Designing a minibinder against a short-chain dehydrogenase/reductase

A tryptophan stands out from a helix of our target, an oxidoreductase of the short-chain dehydrogenase/reductase family from Pseudomonadota. Its broad ring offers both a surface to pack against and an NH to hydrogen-bond with. Every structure here comes from a prediction model, so each effect on binding is a plausible estimate and nothing has been measured.

The target: MLVHNAGVFPFVGIEELGDADLELTLSVNLKTAFWLAQAAIPWLRKSEHGRLLFTSSVTGPRVAMPGLTHYAASKAGLNGFIRSAALEFAKYGVTVNGVEPGLIHTPAMANLGDEANSERMRANIPLKRLGEPREIAAAMMYLASRDAGFVTGQTIVVDGGALLPENPEALLW

The starting binder, 65 residues long: SDVVIVEDPDFEPTENYLGKANFIDDGQLRAFIVYRDGDEVRVVVKEIDDPSDTDPDDGEEVPIN

Structure prediction before any mutation:
């Protein structure tokens, strides 16, 4: 089971982004998908229902944040990899998919702010809470299952509806 | 047998330990560990007892391009 760790990379503007930090972000978030896929081929070729699963993000593929140019590029690129690798691995009966988490309640997120910040984050999500790591795992479990065998090249957004409101008034219904 | 390969969600990358993926093979928990060795990236596969095991030293190198 492959669950991509988003990594904890500080926000940094494009004017201050050093090459070492950019290269690390691309290596961790994007190039590891290539290296893991290459390493996994002997095992995947022998599998009856092989699965390659990655953690992407809503940031990059769907939306963006200032200070995350490197992260967003890497995650958008990962979705491109997922689509292309799905075509290449189809001959082995292997599906290649991912999950795009929104805001998830992790130890790192719990330590970042005070209660006012936490309430603001929840208020901007239609379901009025952060997601839990087990909810990302549940989406991964579906994609891993035999019943998901016709799903390939896809990413599932798990964000509590955070990307759907056109404006703040949509959150007031 | 079904081989499902998923990156480890609890793995915290560094400049030298770039990624990890867990999978089950013949009922045995295994991991791919991606690390930097000088100017090169290497991948090992190892049998693990603990999903949090990140040590590449006792793994078997797996070819990548």

That tryptophan is the target's W43, on a helical face with W35, L36, A39 and A40. The binder lays its sheet over this face and pairs its first strand with the target's strand at R51 and L53. All changes are made in the binder, and each variant is compared with the running best, initially the starting design.

1. We begin with E7L/F32L. In the binder's first strand, E7 hydrogen-bonds to the target's T32 and rests on L36 and F54, while F32, in the third strand, covers A39, A40 and W43. The variant scores level with the start, which stays. L7 gives up the T32 bond but gains a backbone bond to L53. L32 trades W43 for L36, and the binder's D25 loses its bond to W43. Gains and losses may cancel.

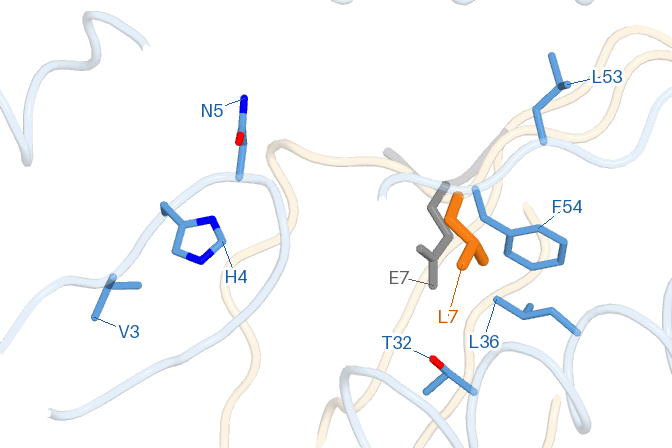
E7L near the target's T32, L36, L53 and F54, with the old side chain gray, the new one orange and target residues blue. Dashes in these pictures mark polar contacts in a single prediction; the text counts only contacts that most of the models share.

2. E7L/A21I/F23Y pairs the same change at 7 with two in the second strand, where A21 touches the target's L36 and F23 lies against W43. It scores far below the running best. I21 still meets L36, but L7 and Y23 only graze their partners. Extra bulk at 21 or 23 may prop the sheet away from the helix.

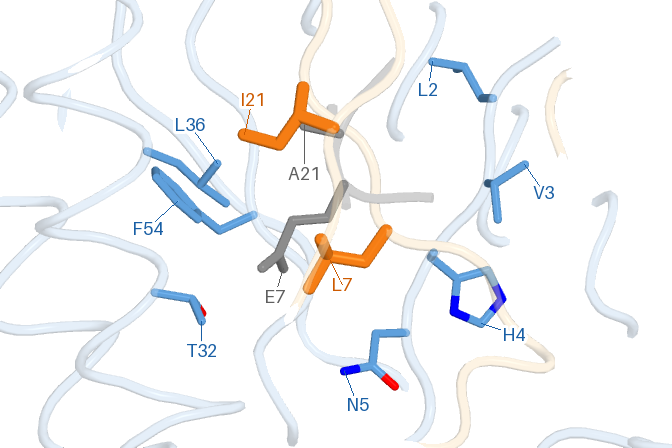
E7L and A21I beside the target's T32, L36 and F54.

3. F32M/V62W alters the ring over the target's A39, A40 and W43, along with a tail valine touching A39 and W43. This scores below the running best. M32 keeps the old partners and adds L36, while W62 leaves A39 and lies on P42 and W43. Tryptophan may be too large for the valine's niche, though either change could be responsible.

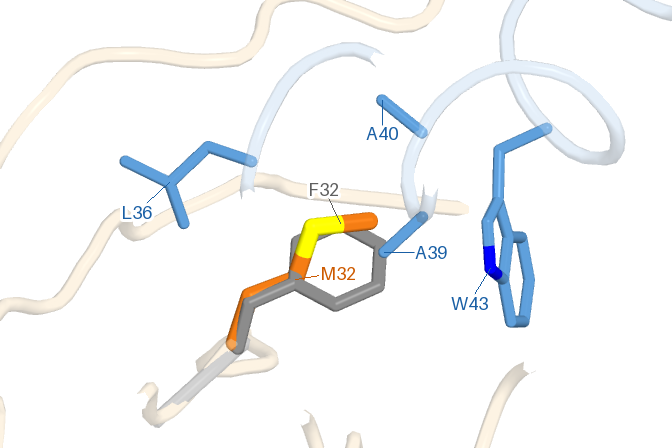
F32M with the target's L36, A39, A40 and W43.

4. Next is V3L/Y17K. The binder's V3 touches the target's S47 and makes backbone bonds to S47 and R51, whereas Y17, in a loop, has no lasting contact. The variant scores above the start and becomes the running best. L3 keeps the R51 bond and reaches W43 and L44, although the backbone bonds to S47 and E48 go. The longer side chain plausibly buries more hydrophobic surface, but K17 may contribute too.

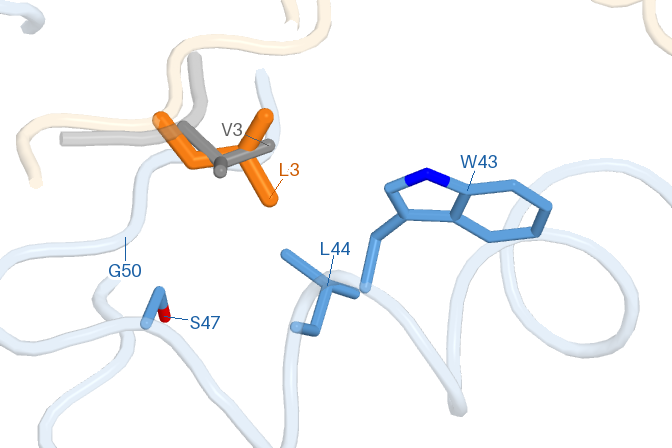
V3L among the target's W43, L44 and S47.

5. In E15K/F23Y/I64T, the binder's E15 only brushes the target's L24, F23 sits on W43, and the tail's I64 lies across W35, Q38 and A39. The result is far below the running best. The binder adopts another pose, with Y23 bonded to the W43 backbone and neither K15 nor T64 steadily engaged. A smaller, polar residue at 64 may release a hydrophobic anchor.

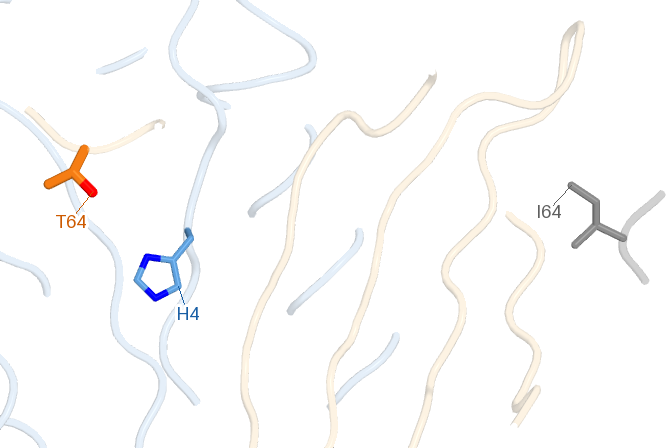
I64T, with the old binder laid onto the new pose and the target's H4 drawn.

6. Now consider D2A/L18Q/V41L/N65D. The binder's D2 forms a salt bridge with the target's R146, L18 and V41 both lean on W35, and N65 holds Q38 through packing and a backbone bond. This one scores far below the running best. The salt bridge disappears, Q18 turns to S27 and V28, and D65 hardly reaches Q38, though L41 stays on W35. The separate losses probably add up.

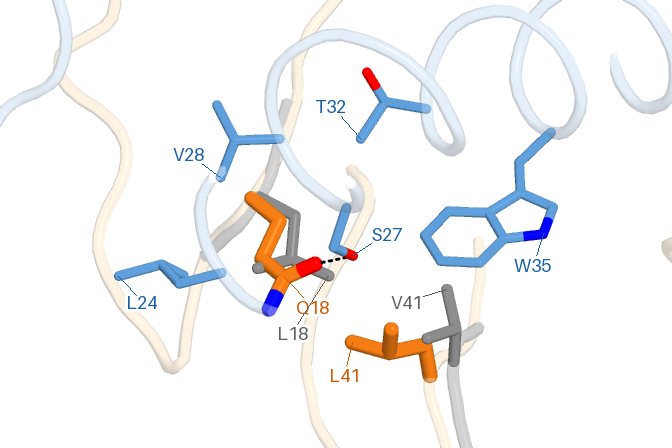
L18Q and V41L near the target's S27, V28 and W35.

7. V4W/D25Y replaces a first-strand valine resting on the target's R51 and A144, and the aspartate that hydrogen-bonds to W43. It scores below the running best. W4 finds no new partners, Y25 packs against W43 without the bond, and the binder's I64 slips off A39. The added rings apparently fail to repay those losses.

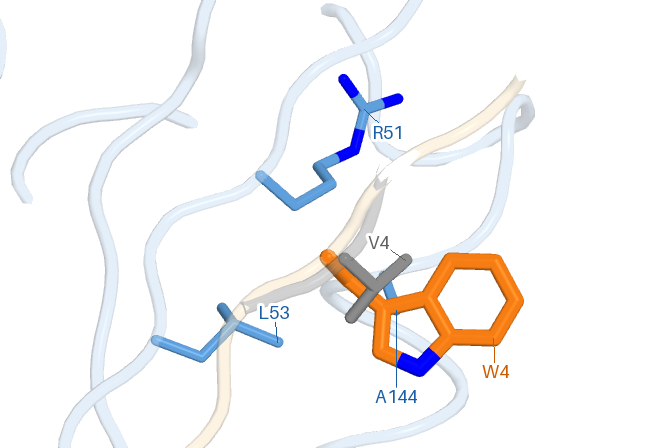
V4W beside the target's R51, L53 and A144.

8. L18Q/I64F changes two binder residues that touch the target's W35, with I64 also meeting Q38 and A39. The variant lands far below the running best. In a different pose, Q18 bonds to S27 and F64 sits on F11. Both have left W35, suggesting that covering this ring helps hold the binder in place.

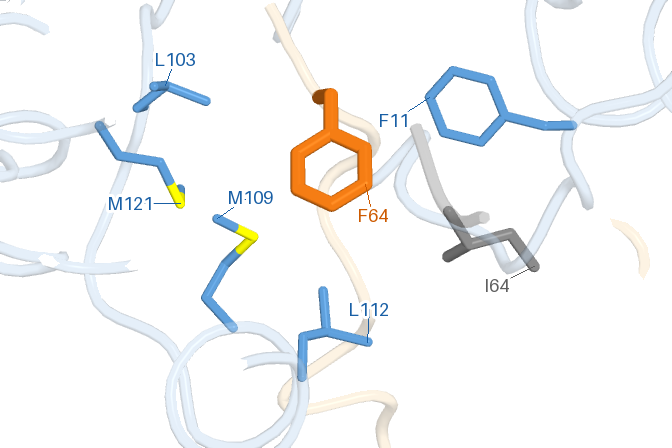
I64F, with the old binder laid onto the new pose, near the target's F11, L103 and M109.

9. We turn to E7L/P63V/N65D. In the running best, the binder's E7 packs against the target's F54 and bonds to the backbones of L53 and T55. In the tail, P63 skims Q38 and A39, and N65 holds Q38. The variant scores far below the running best. L7 gains L36 but loses T55, and neither V63 nor D65 makes steady contact. Since E7L was tolerated alongside F32L, the loosened tail is the likelier cause.

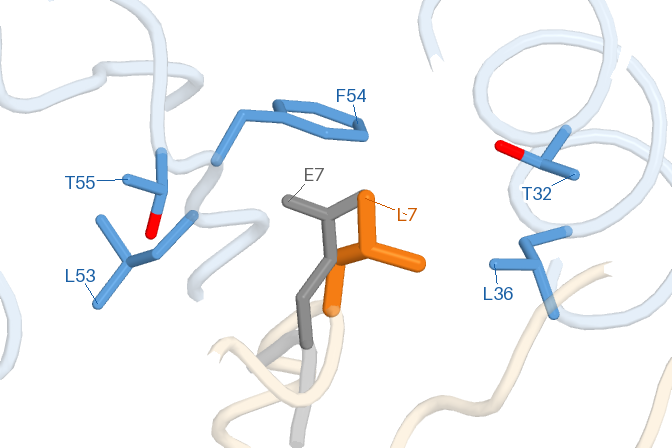
E7L with the target's L36, L53, F54 and T55.

10. L3G/F23Y/D25V/V41I involves three binder neighbours of the target's W43: L3, which also touches L44 and S47, the packed F23 and the hydrogen-bonded D25. V41 rests on W35. The combination scores far below the running best. G3 retains only its backbone bond to R51, V25 disengages, and the R146 salt bridge breaks. Y23 now bonds to W43 and I41 stays on W35, but this probably cannot replace the lost packing.

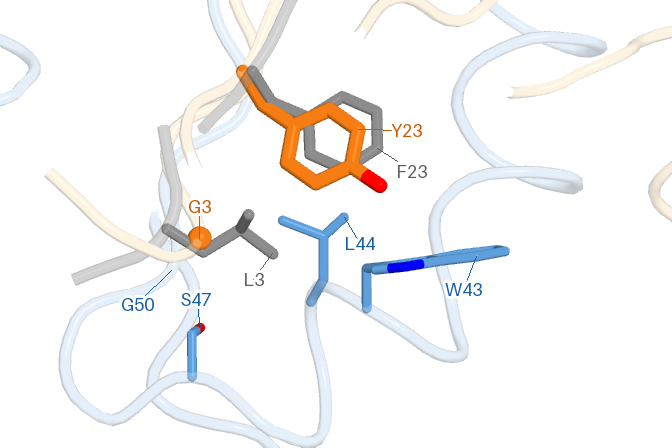
L3G and F23Y around the target's W43, L44 and S47.

11. With L3F/V62L/N65Q, three binder side chains grow: L3 on the target's W43, L44 and S47, V62 on A39 and W43, and N65 on Q38. This scores below the running best. The tail keeps its partners, and F3 still touches W43 and L44, but its backbone bond moves from R51 to M1, and the binder's I5 leaves L44. The ring may disturb the strand pairing.

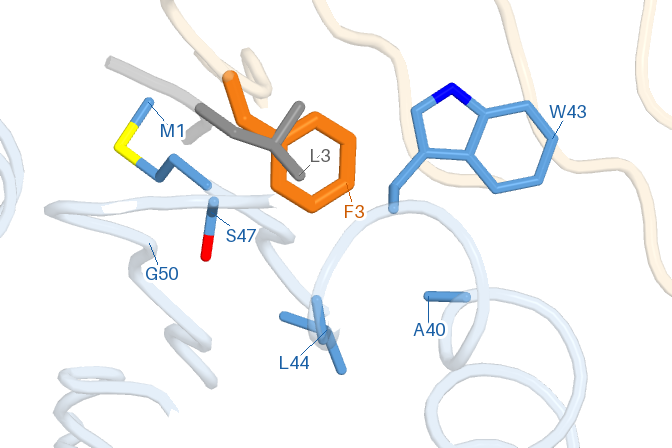
L3F among the target's M1, W43, L44 and S47.

12. E7Q/N16D/T54D takes the binder's E7, which meets the target's L53, F54 and T55, together with two loop residues that have no stable contact. It scores above the running best and takes its place. Q7 makes the same contacts as the glutamate, and both aspartates stay clear of the target, so contacts do not explain the gain. A neutral amide may be easier to bury beside F54, or the loop changes may help the fold.

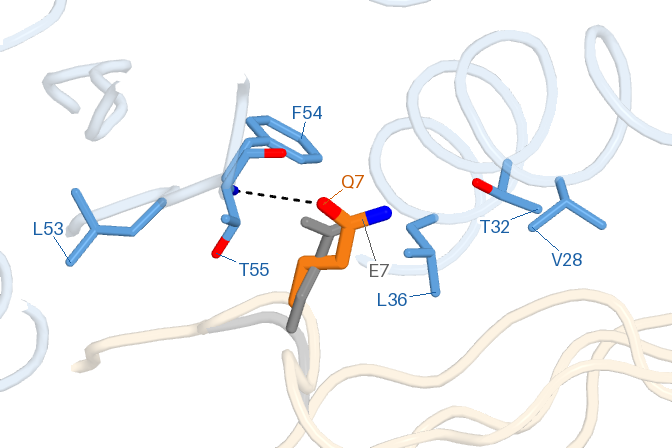
E7Q beside the target's L53, F54 and T55.

13. In L3H/F23L/I64V/N65F, the binder's L3 and F23 flank the target's W43, I64 spans W35, Q38 and A39, and N65 engages Q38. The variant falls far below the running best. The pose shifts, and H3 touches only S47, without the R51 bond. L23 and V64 keep their partners and F65 reaches W35, so suspicion falls mainly on the more polar residue at 3.

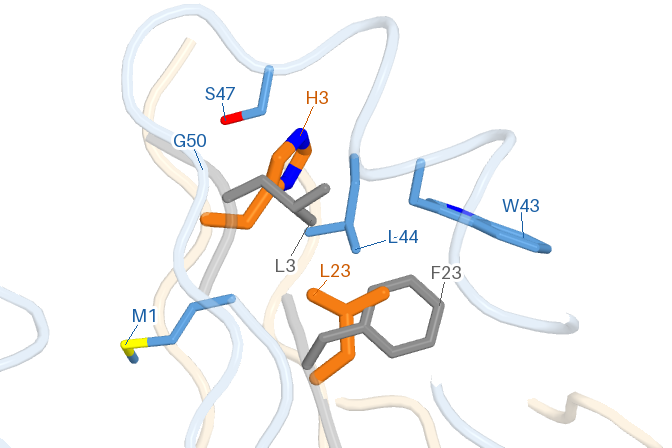
L3H and F23L near the target's W43, L44 and S47.

14. L3Q/D10S/P13Q/V41Y changes the binder's leucine on the target's W43, L44 and S47, a free loop aspartate, a proline on V28 and a valine on W35. It scores far below the running best. Q3 abandons W43 and L44, and the R146 salt bridge goes. S10 stays free and Q13 keeps V28, while Y41 adds a bond to S27 and the binder's L18 leaves W35. Thinner hydrophobic cover on both tryptophans is a likely cost.

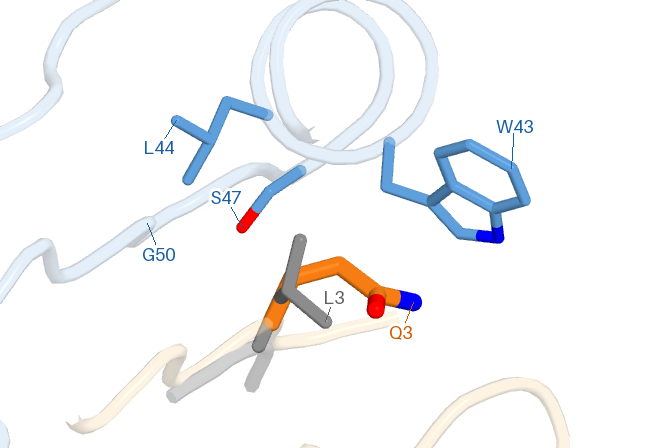
L3Q with the target's W43, L44 and S47.

15. Then comes I5M/P13I/D25L. The binder's I5 pairs with the target's strand and packs against L44 and L52, P13 touches V28, and D25 bonds to W43. This scores far below the running best. M5 stays paired but exchanges L44 for L36 and A40, and I13 adds L2. L25 cannot hydrogen-bond to W43, and the binder's Q7 loses T55. The missing bonds may outweigh the new packing.

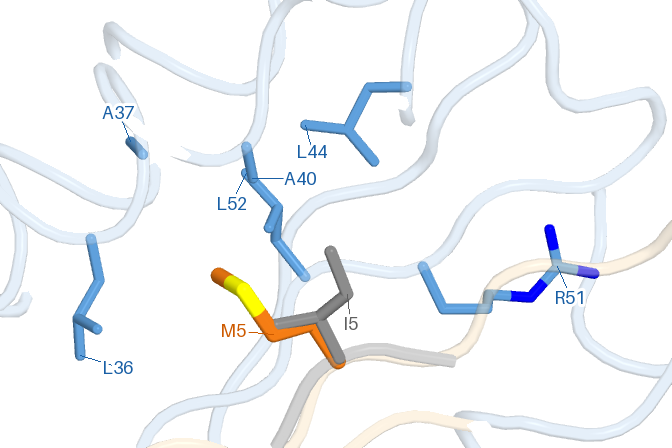
I5M among the target's L36, A40, L44 and L52.

16. E12A/A21V/F32H/P63V alters the binder's unengaged E12, A21 on the target's L36, F32 over A39, A40 and W43, and the lightly touching P63. The variant scores far below the running best. V21 and H32 keep their partners and A12 and V63 make no steady contact, yet the binder's Q7 loses L53 and F54. Crowding at 21 or a polar ring over the alanines may unsettle the sheet.

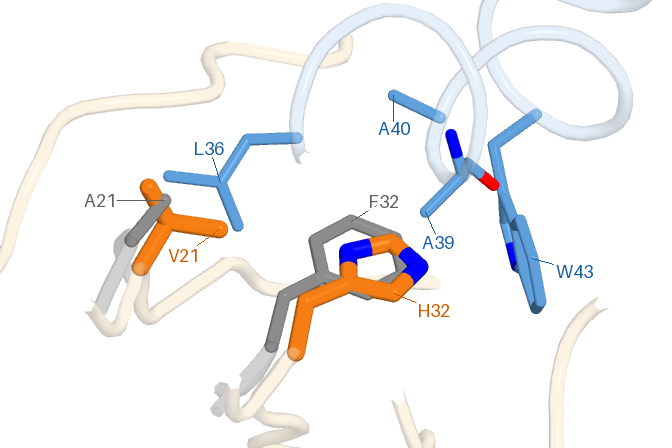
F32H and A21V against the target's L36, A39, A40 and W43.

17. In N22L/I24E/D25E/R30K, all on the binder's second and third strands, only D25 has a steady contact, its hydrogen bond to the target's W43. The variant scores above the running best and replaces it. E25 preserves that bond, and the other three remain off the interface. Contacts leave the gain unexplained, though glutamate's reach or a steadier sheet might help.

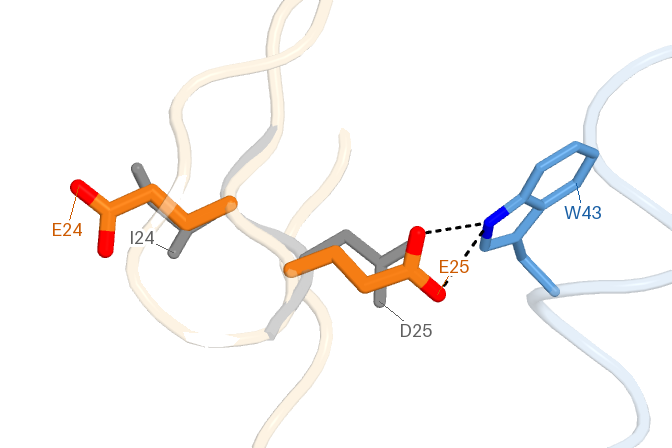
D25E and I24E near the target's W43.

The overall best is variant 17, which carries V3L/Y17K, E7Q/N16D/T54D and N22L/I24E/D25E/R30K. It scores far above the start, and its interface is predicted with confidence.

Its sequence: SDLVIVQDPDFEPTEDKLGKALFEEDGQLKAFIVYRDGDEVRVVVKEIDDPSDDDPDDGEEVPIN

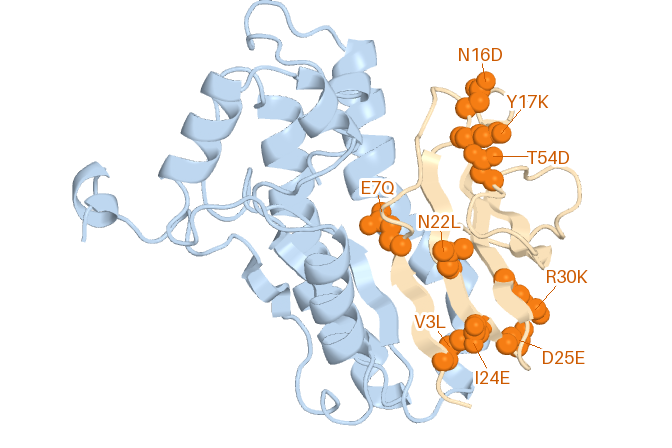
The final complex, with the target pale blue, the binder pale orange and side chains that differ from the start as orange spheres.

So what does this target want? The predictions favor a binder strand paired with the target's R51 and L53, with leucine at binder position 3 reaching W43 and L44, isoleucine at 5, and glutamine at 7 beside F54 and T55. Just before that strand, an aspartate at 2 meets the target's R146.

Around the target's W43, they favor phenylalanines at binder positions 23 and 32, valines at 45 and 62, and a carboxylate at 25 to accept the ring's hydrogen bond. The target's W35 is covered by the binder's aliphatic L18, V34, V41 and I64, while the small A21 meets L36 and N65 holds Q38.

The predictions disfavor variants with glycine, polar residues or a ring at 3, tyrosine at 23, more bulk at 21, no carboxylate at 25, or a tail that lets go of the helix. Because changes always come in groups, these preferences are inferences, and the pattern that recurs is close hydrophobic cover of both tryptophans beside an intact strand pairing.